Mutations of a minibinder against an ENTH domain-containing protein

The target is an ENTH domain-containing protein from Pentapetalae.

Target sequence: MAEIAQATKKFSECSIAMNVLWTRLKEIDKNWRYVYKALVVLEYLVAHGSERAVDDIVEHTYHISSLTKFEYVEPNGKDVGINVRKKAEHIVSLLNDKDRIQEVRDKASANRENQDLHP

Starting binder sequence: SPDDRQAIAIAQLLSQFGPDAQPLARRLLRRLERELEREERNGDGEDEDDDEDDPDGGGSPAARRRRFLRLVIRFLRVILRLFEFLRSDDF

Modelled complex:
Amino acid sequence: MAEIAQATKKFSECSIAMNVLWTRLKEIDKNWRYVYKALVVLEYLVAHGSERAVDDIVEHTYHISSLTKFEYVEPNGKDVGINVRKKAEHIVSLLNDKDRIQEVRDKASANRENQDLHP
Amino acid sequence: SPDDRQAIAIAQLLSQFGPDAQPLARRLLRRLERELEREERNGDGEDEDDDEDDPDGGGSPAARRRRFLRLVIRFLRVILRLFEFLRSDDF
């Protein structure tokens, strides 16, 4: 995911990456895992992405908010849609709190400077 | 430049495909990389490479085509990295 965050530093690549992610949020039913993983990338970009990516995510919070009502139950009766709803709710809470956004970005920046972890 | 806008438009169109298109997107990337290599070899005897810092996309048709291929390849790599993550079993 670090390569995706790095790509968001360039205007055109950021636009393309964000379009992939926003398009995946339109998936339904059995493709709920694509929706969930796209939300994971968006959350990662809030902390690690360019300011351009963060601004785009904040401006399009409504895409994520719509997923707090995501519904999908597997044929076996398991409500897996709850995974999408909980992730979406967490991200919306984060996006509505600019101090928290800056805090997660500062922590992520400090960790990158102090670590040699493979992102 | 009109070529830059076209490369972006193609990439945005490709971005509409789902992650299950990853094998096809990878095949397209390899085809474009081979095409770019052929275009660069065909231009060896010509000093017509435009300055890639030229935002207006001026220059010969061959130089514009090489620049266009580079842009599409660059954008397709971003799409592929996203598709690889979305299709992975990792959380």

All structures and binding changes described here are computational predictions, unconfirmed by measurement.

1. Relative to the starting baseline, binder mutations S15V and V78L are predicted to weaken association. In helix 1, V15 trades a hydrogen bond to target N19 for nonpolar contact. In helix 3, L78 reaches target A7 and I16, but nearby binder residues L82 and F83 lose contact with target L21 and V20, respectively, suggesting that the longer side chain disturbs their seating.

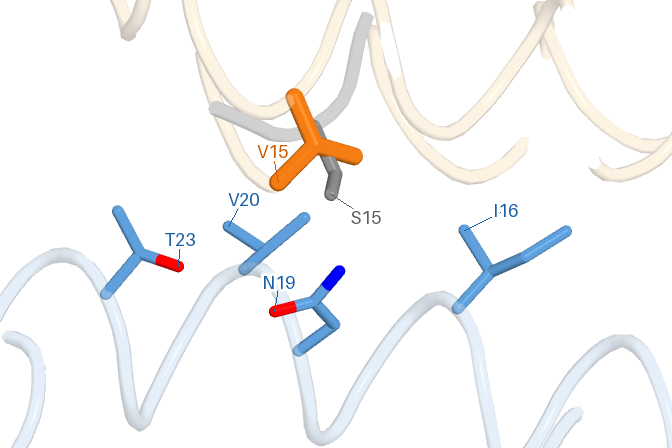
Binder mutation S15V, old side chain gray and new orange, with target I16, N19, V20 and T23 in blue. Only one of the repeated predictions is pictured each time, with dashes for its possible hydrogen bonds; the text counts only contacts that most of the models share.

2. Mutant I8M/L71I/F83H is classed by prediction as affinity-lowering. In helix 1, M8 adds target I16 to its contact with target S12, while position 71 stays unengaged. In helix 3, H83 only grazes target V20, against which phenylalanine rested. Polar histidine plausibly suits that valine less well.

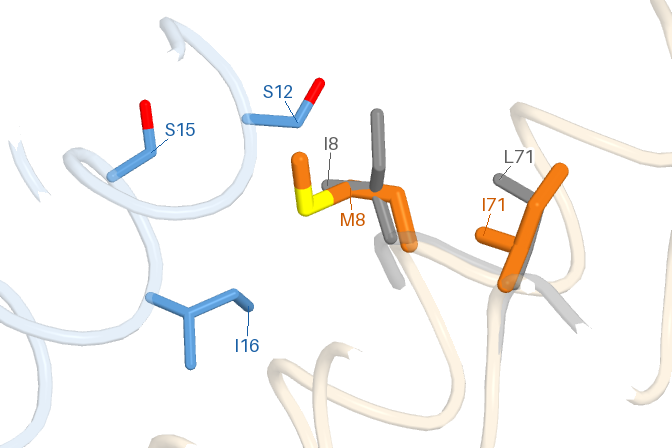
Binder mutations I8M and L71I near target S12, S15 and I16.

3. With R74D and L82S, the binder is expected to associate far less readily than the baseline. Both sites lie in helix 3, where R74 forms a salt bridge with target E13 and L82 nestles among target I4, A17, V20 and L21. The mutant has no reliable modelled pose, so charge repulsion and lost hydrophobic burial are only inferred causes.

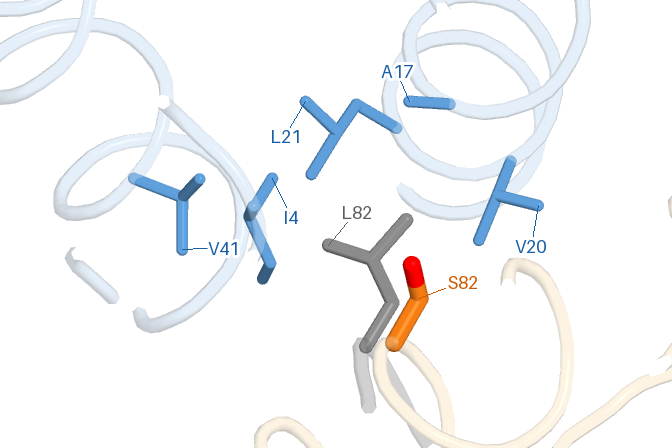
Binder mutation L82S with target I4, A17, V20, L21 and V41.

4. Relative to the baseline, I8M and A25L strengthen the predicted association, and both are carried forward. Flexible M8 again spans target S12 and I16, where isoleucine reached only S12. L25, in helix 2, is no more engaged with the target than alanine was, so any contribution from it is presumably indirect.

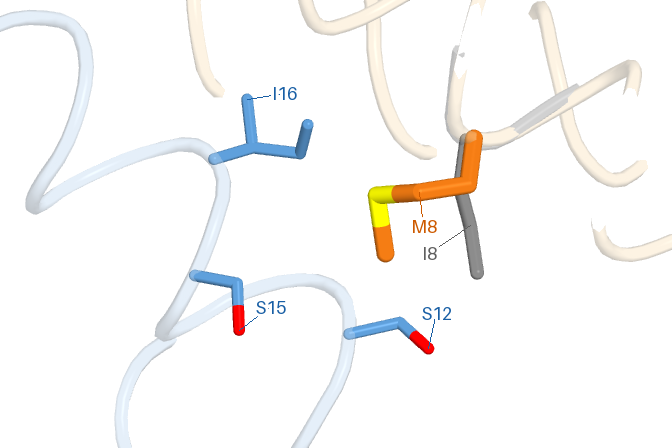
Binder mutation I8M beside target S12, S15 and I16.

5. Mutant M8I/F91D is computed to preserve affinity, leaving the baseline unchanged. Position 8 gives up target I16, and the terminal residue leaves target R33, Y36 and K37, while binder Q12 gains a hydrogen bond to target S15. Neither lost contact appears essential, which cautions against crediting M8 alone for the preceding gain.

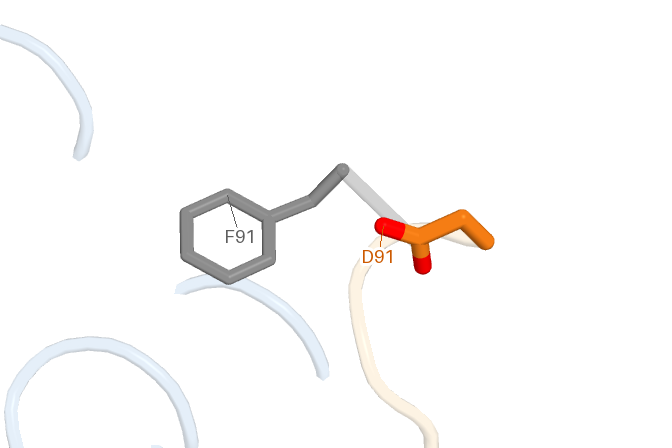
Binder mutation F91D, with the old binder laid onto the new pose and no target residue close enough to draw.

6. The binder bearing S15V, F75V and L86M is expected to associate more readily and becomes the baseline. V15 exchanges its hydrogen bond to target N19 for packing against target I16, N19, V20 and T23, plus a backbone hydrogen bond to R24. In helix 3, the smaller V75 keeps target S12 and I16 but releases E13, which binder R74 now lies against. M86 retains target R24 and A38 and swaps K37 for Y34. The fit may improve collectively, since S15V also appeared in the unfavorable first mutant.

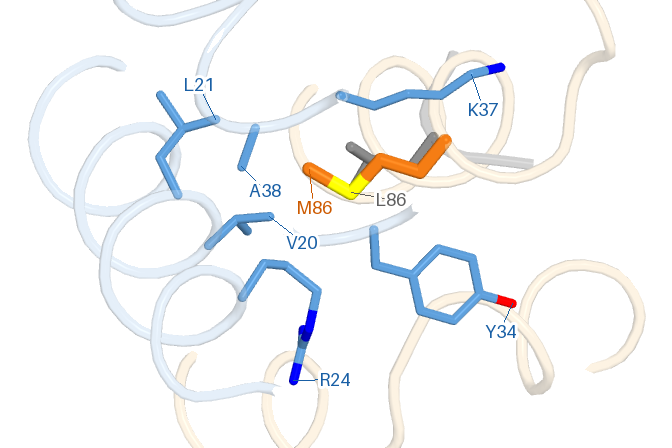
Binder mutation L86M among target V20, L21, R24, Y34, K37 and A38.

7. Relative to the baseline, Q12N and E52D leave the predicted association essentially unaltered and are not retained. In helix 1, Q12 only brushes target I16 and N19, whereas the shorter N12 forms a hydrogen bond to N19, perhaps gaining little over bonding to water. Loop position 52 stays clear of the target.

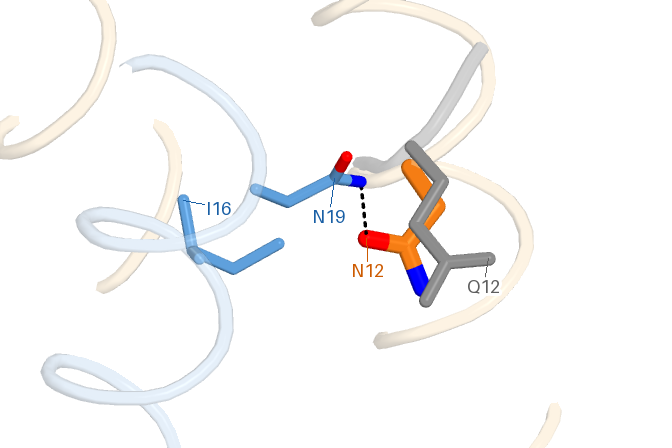
Binder mutation Q12N next to target I16 and N19.

8. Mutant G18Y/R74N is predicted to lower affinity sharply. Neutral N74 loses the salt bridge and scarcely reaches target E13. Y18 replaces a loop glycine but merely skims target R24, E27 and N31, and binder D20 loses its hydrogen bond to target Y34. Together with mutant 3, this suggests that R74 matters, although a distorted loop could also contribute.

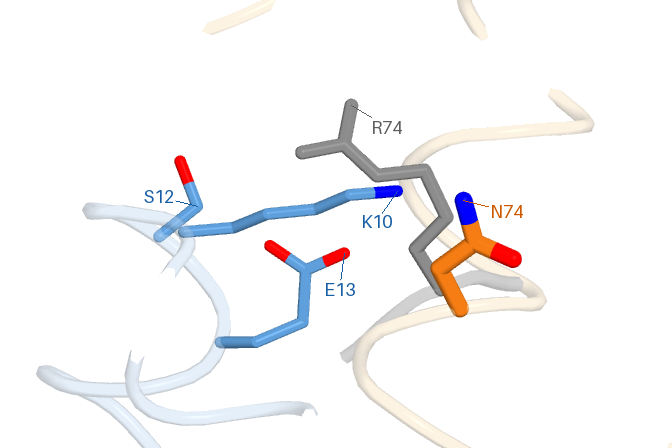
Binder mutation R74N near target K10, S12 and E13.

9. With R81K and F91Q, the binder should associate about as readily as the baseline, according to the model. In helix 3, lysine keeps arginine's salt bridge to target E3 and its packing against I4, so either cation seems adequate. Q91 abandons target R33, Y36 and K37, again without evident cost.

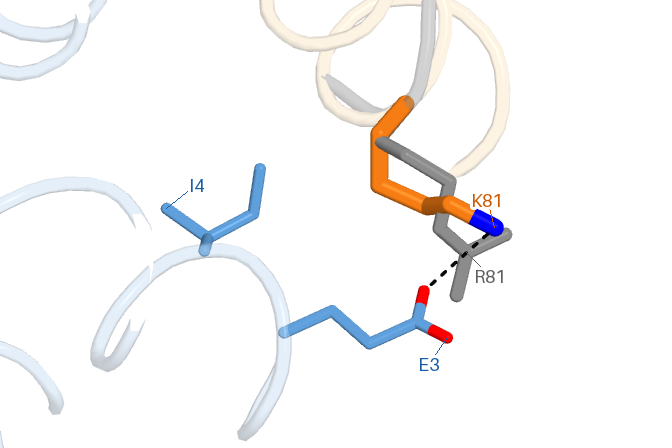
Binder mutation R81K beside target E3 and I4.

10. Relative to the baseline, G59L and F85Y make no appreciable difference to the computed association. Loop position 59 remains unengaged. In helix 3, Y85 loses target V40 but keeps M1, K37, V41 and the backbone hydrogen bond to K37. The shared aromatic ring probably supplies the useful packing.

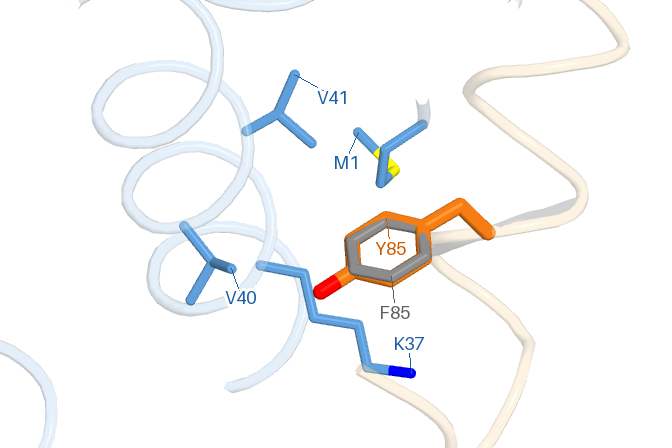
Binder mutation F85Y with target M1, K37, V40 and V41.

11. Mutant L71N/I79F/F83H is modelled as strongly affinity-lowering. Along helix 3, N71 loses a faint contact with target S12, the bulkier F79 moves from target I16 to V20, and H83 only grazes V20 and R24. Binder V15 also loses target I16 and N19. Added bulk and polarity may together disrupt this hydrophobic patch.

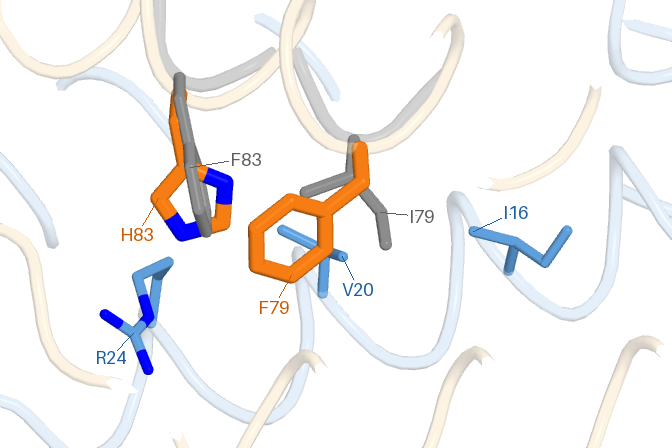
Binder mutations I79F and F83H near target I16, V20 and R24.

12. The binder carrying Q12N, D53E and F85Y is expected to associate about as readily as the baseline. N12 again bonds to target N19, and Y85 again keeps the phenylalanine's partners except target V40. Loop position 53 remains acidic and unengaged, so the interface changes little.

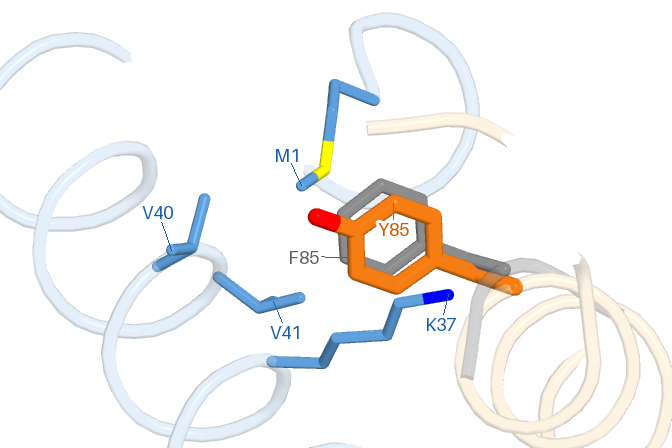
Binder mutation F85Y against target M1, K37, V40 and V41.

13. Relative to the baseline, E52D, I79V and F91N leave the predicted association about the same. V79 keeps target I16 and adds V20, suggesting that a compact branched side chain suffices here. N91 retains only a glancing contact with target R33, and D52 makes no lasting contact.

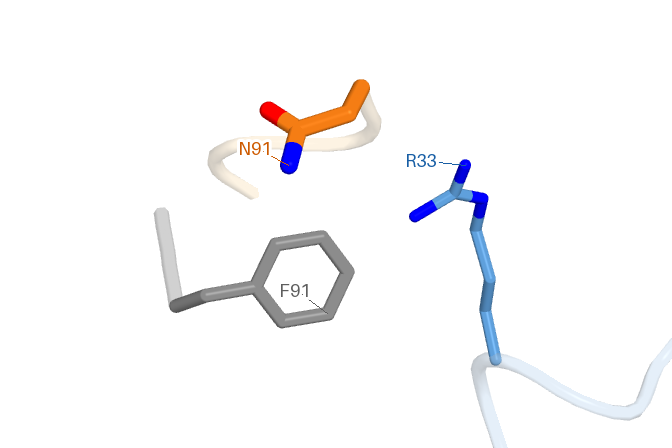
Binder mutation F91N near target R33, with the old binder laid onto the new pose.

14. Mutant L71F/V78L is computed to lower affinity. F71 settles against target S12, while L78 gains target I4 and A7 but loses I16. Binder V15, V75 and R81 lose target T23, S12 and I4, respectively, although binder M86 and R87 gain contacts. As in mutant 1, leucine may be too large for position 78, but neither mutant isolates it.

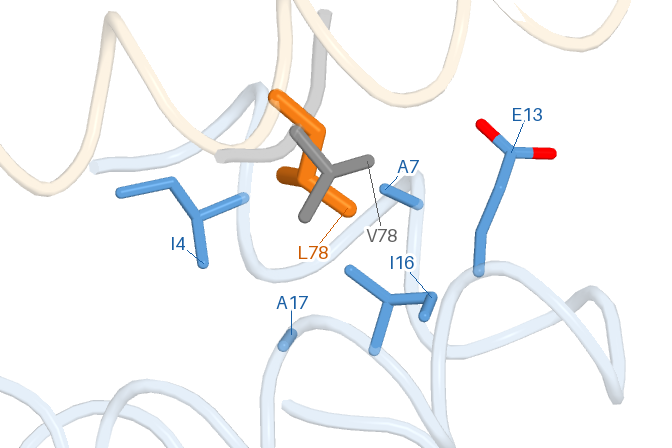
Binder mutation V78L among target I4, A7, E13, I16 and A17.

15. With Q12N, E52D and R87A, the binder is predicted to associate about as readily as the baseline. N12 repeats its hydrogen bond to target N19, and D52 stays unengaged. At the end of helix 3, alanine brushes target Y34 just as arginine did, so the long cationic side chain appears dispensable.

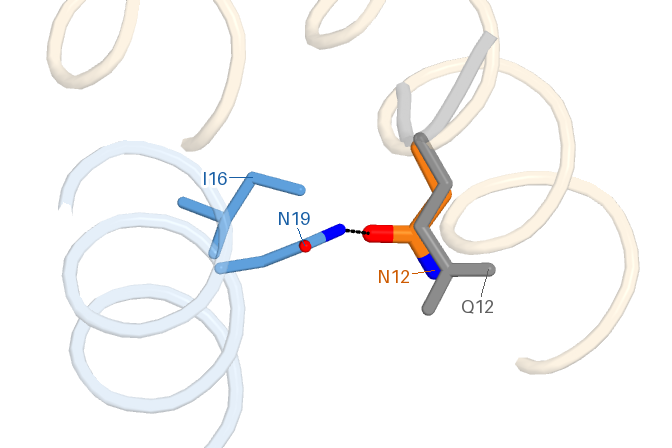
Binder mutation Q12N beside target I16 and N19.

16. Relative to the baseline, D51N and E52D have no clear effect on the modelled association. Neither loop position holds the target before or after mutation, which probably explains why removing a negative charge is tolerated.

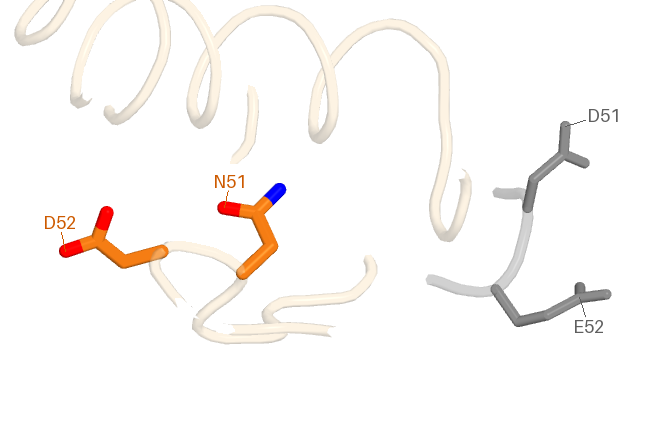
Binder mutations D51N and E52D, with the old binder laid onto the new pose and no target residue close enough to draw.

17. Mutant M8D/P19K/R87Y is predicted to lower affinity substantially. Charged D8 leaves target S12 and I16. In helix 2, K19 only skims target Y34, where proline lay against both R24 and Y34, and neighboring binder D20 loses its hydrogen bond to Y34. Y87 gains a hydrogen bond to target R24 and packing with Y34, apparently too little to offset the lost nonpolar contacts.

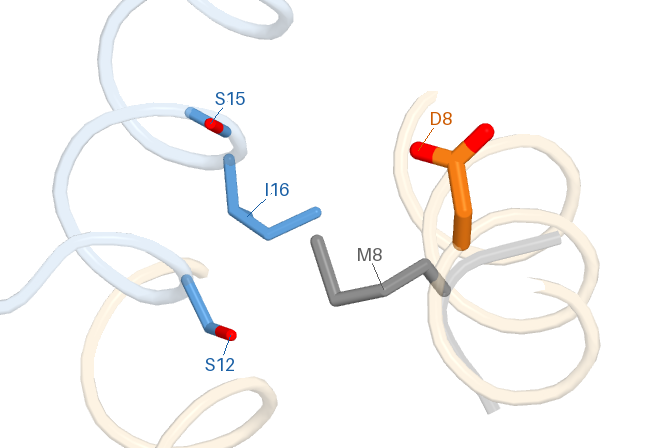
Binder mutation M8D near target S12, S15 and I16.

The best design overall is mutant 6, which carries I8M, S15V, A25L, F75V and L86M. It is predicted to bind better than the starting design, with a confidently modelled interface.

Final binder sequence: SPDDRQAMAIAQLLVQFGPDAQPLLRRLLRRLERELEREERNGDGEDEDDDEDDPDGGGSPAARRRRFLRLVIRVLRVILRLFEFMRSDDF

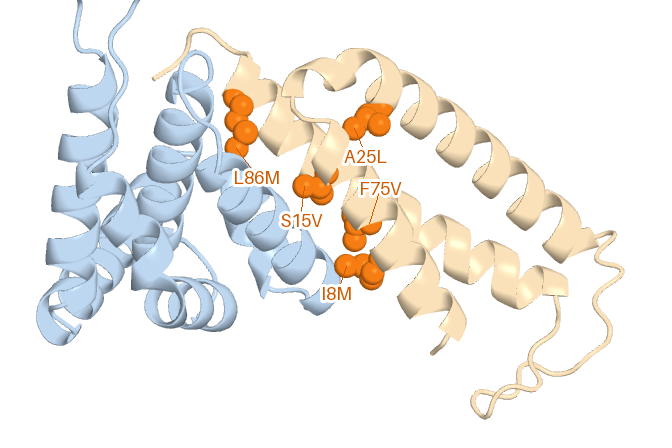
The final complex, with the target pale blue, the binder pale orange and side chains that differ from the start as orange spheres.

The predictions favor a binder that covers target I16, A17 and V20 with closely fitting nonpolar side chains: valine at binder positions 15, 75 and 78, isoleucine or valine at 79, leucine at 82, phenylalanine at 83, and methionine or isoleucine at 8. Beside this patch, they favor arginine at 74 for target E13 and either arginine or lysine at 81 for target E3. Phenylalanine or tyrosine at 85 meets target M1, K37 and V41, while binder P19, D20 and M86 engage target Y34. Binder positions 12 and 91 and the sampled sites in the long loop appear tolerant.

Although these changes were seen only in combinations, the predictions argue against enlarging binder positions 78 or 79, placing polar or charged groups at 8, 82 or 83, removing the positive charge at 74, or replacing G18 or P19 with long or bulky side chains.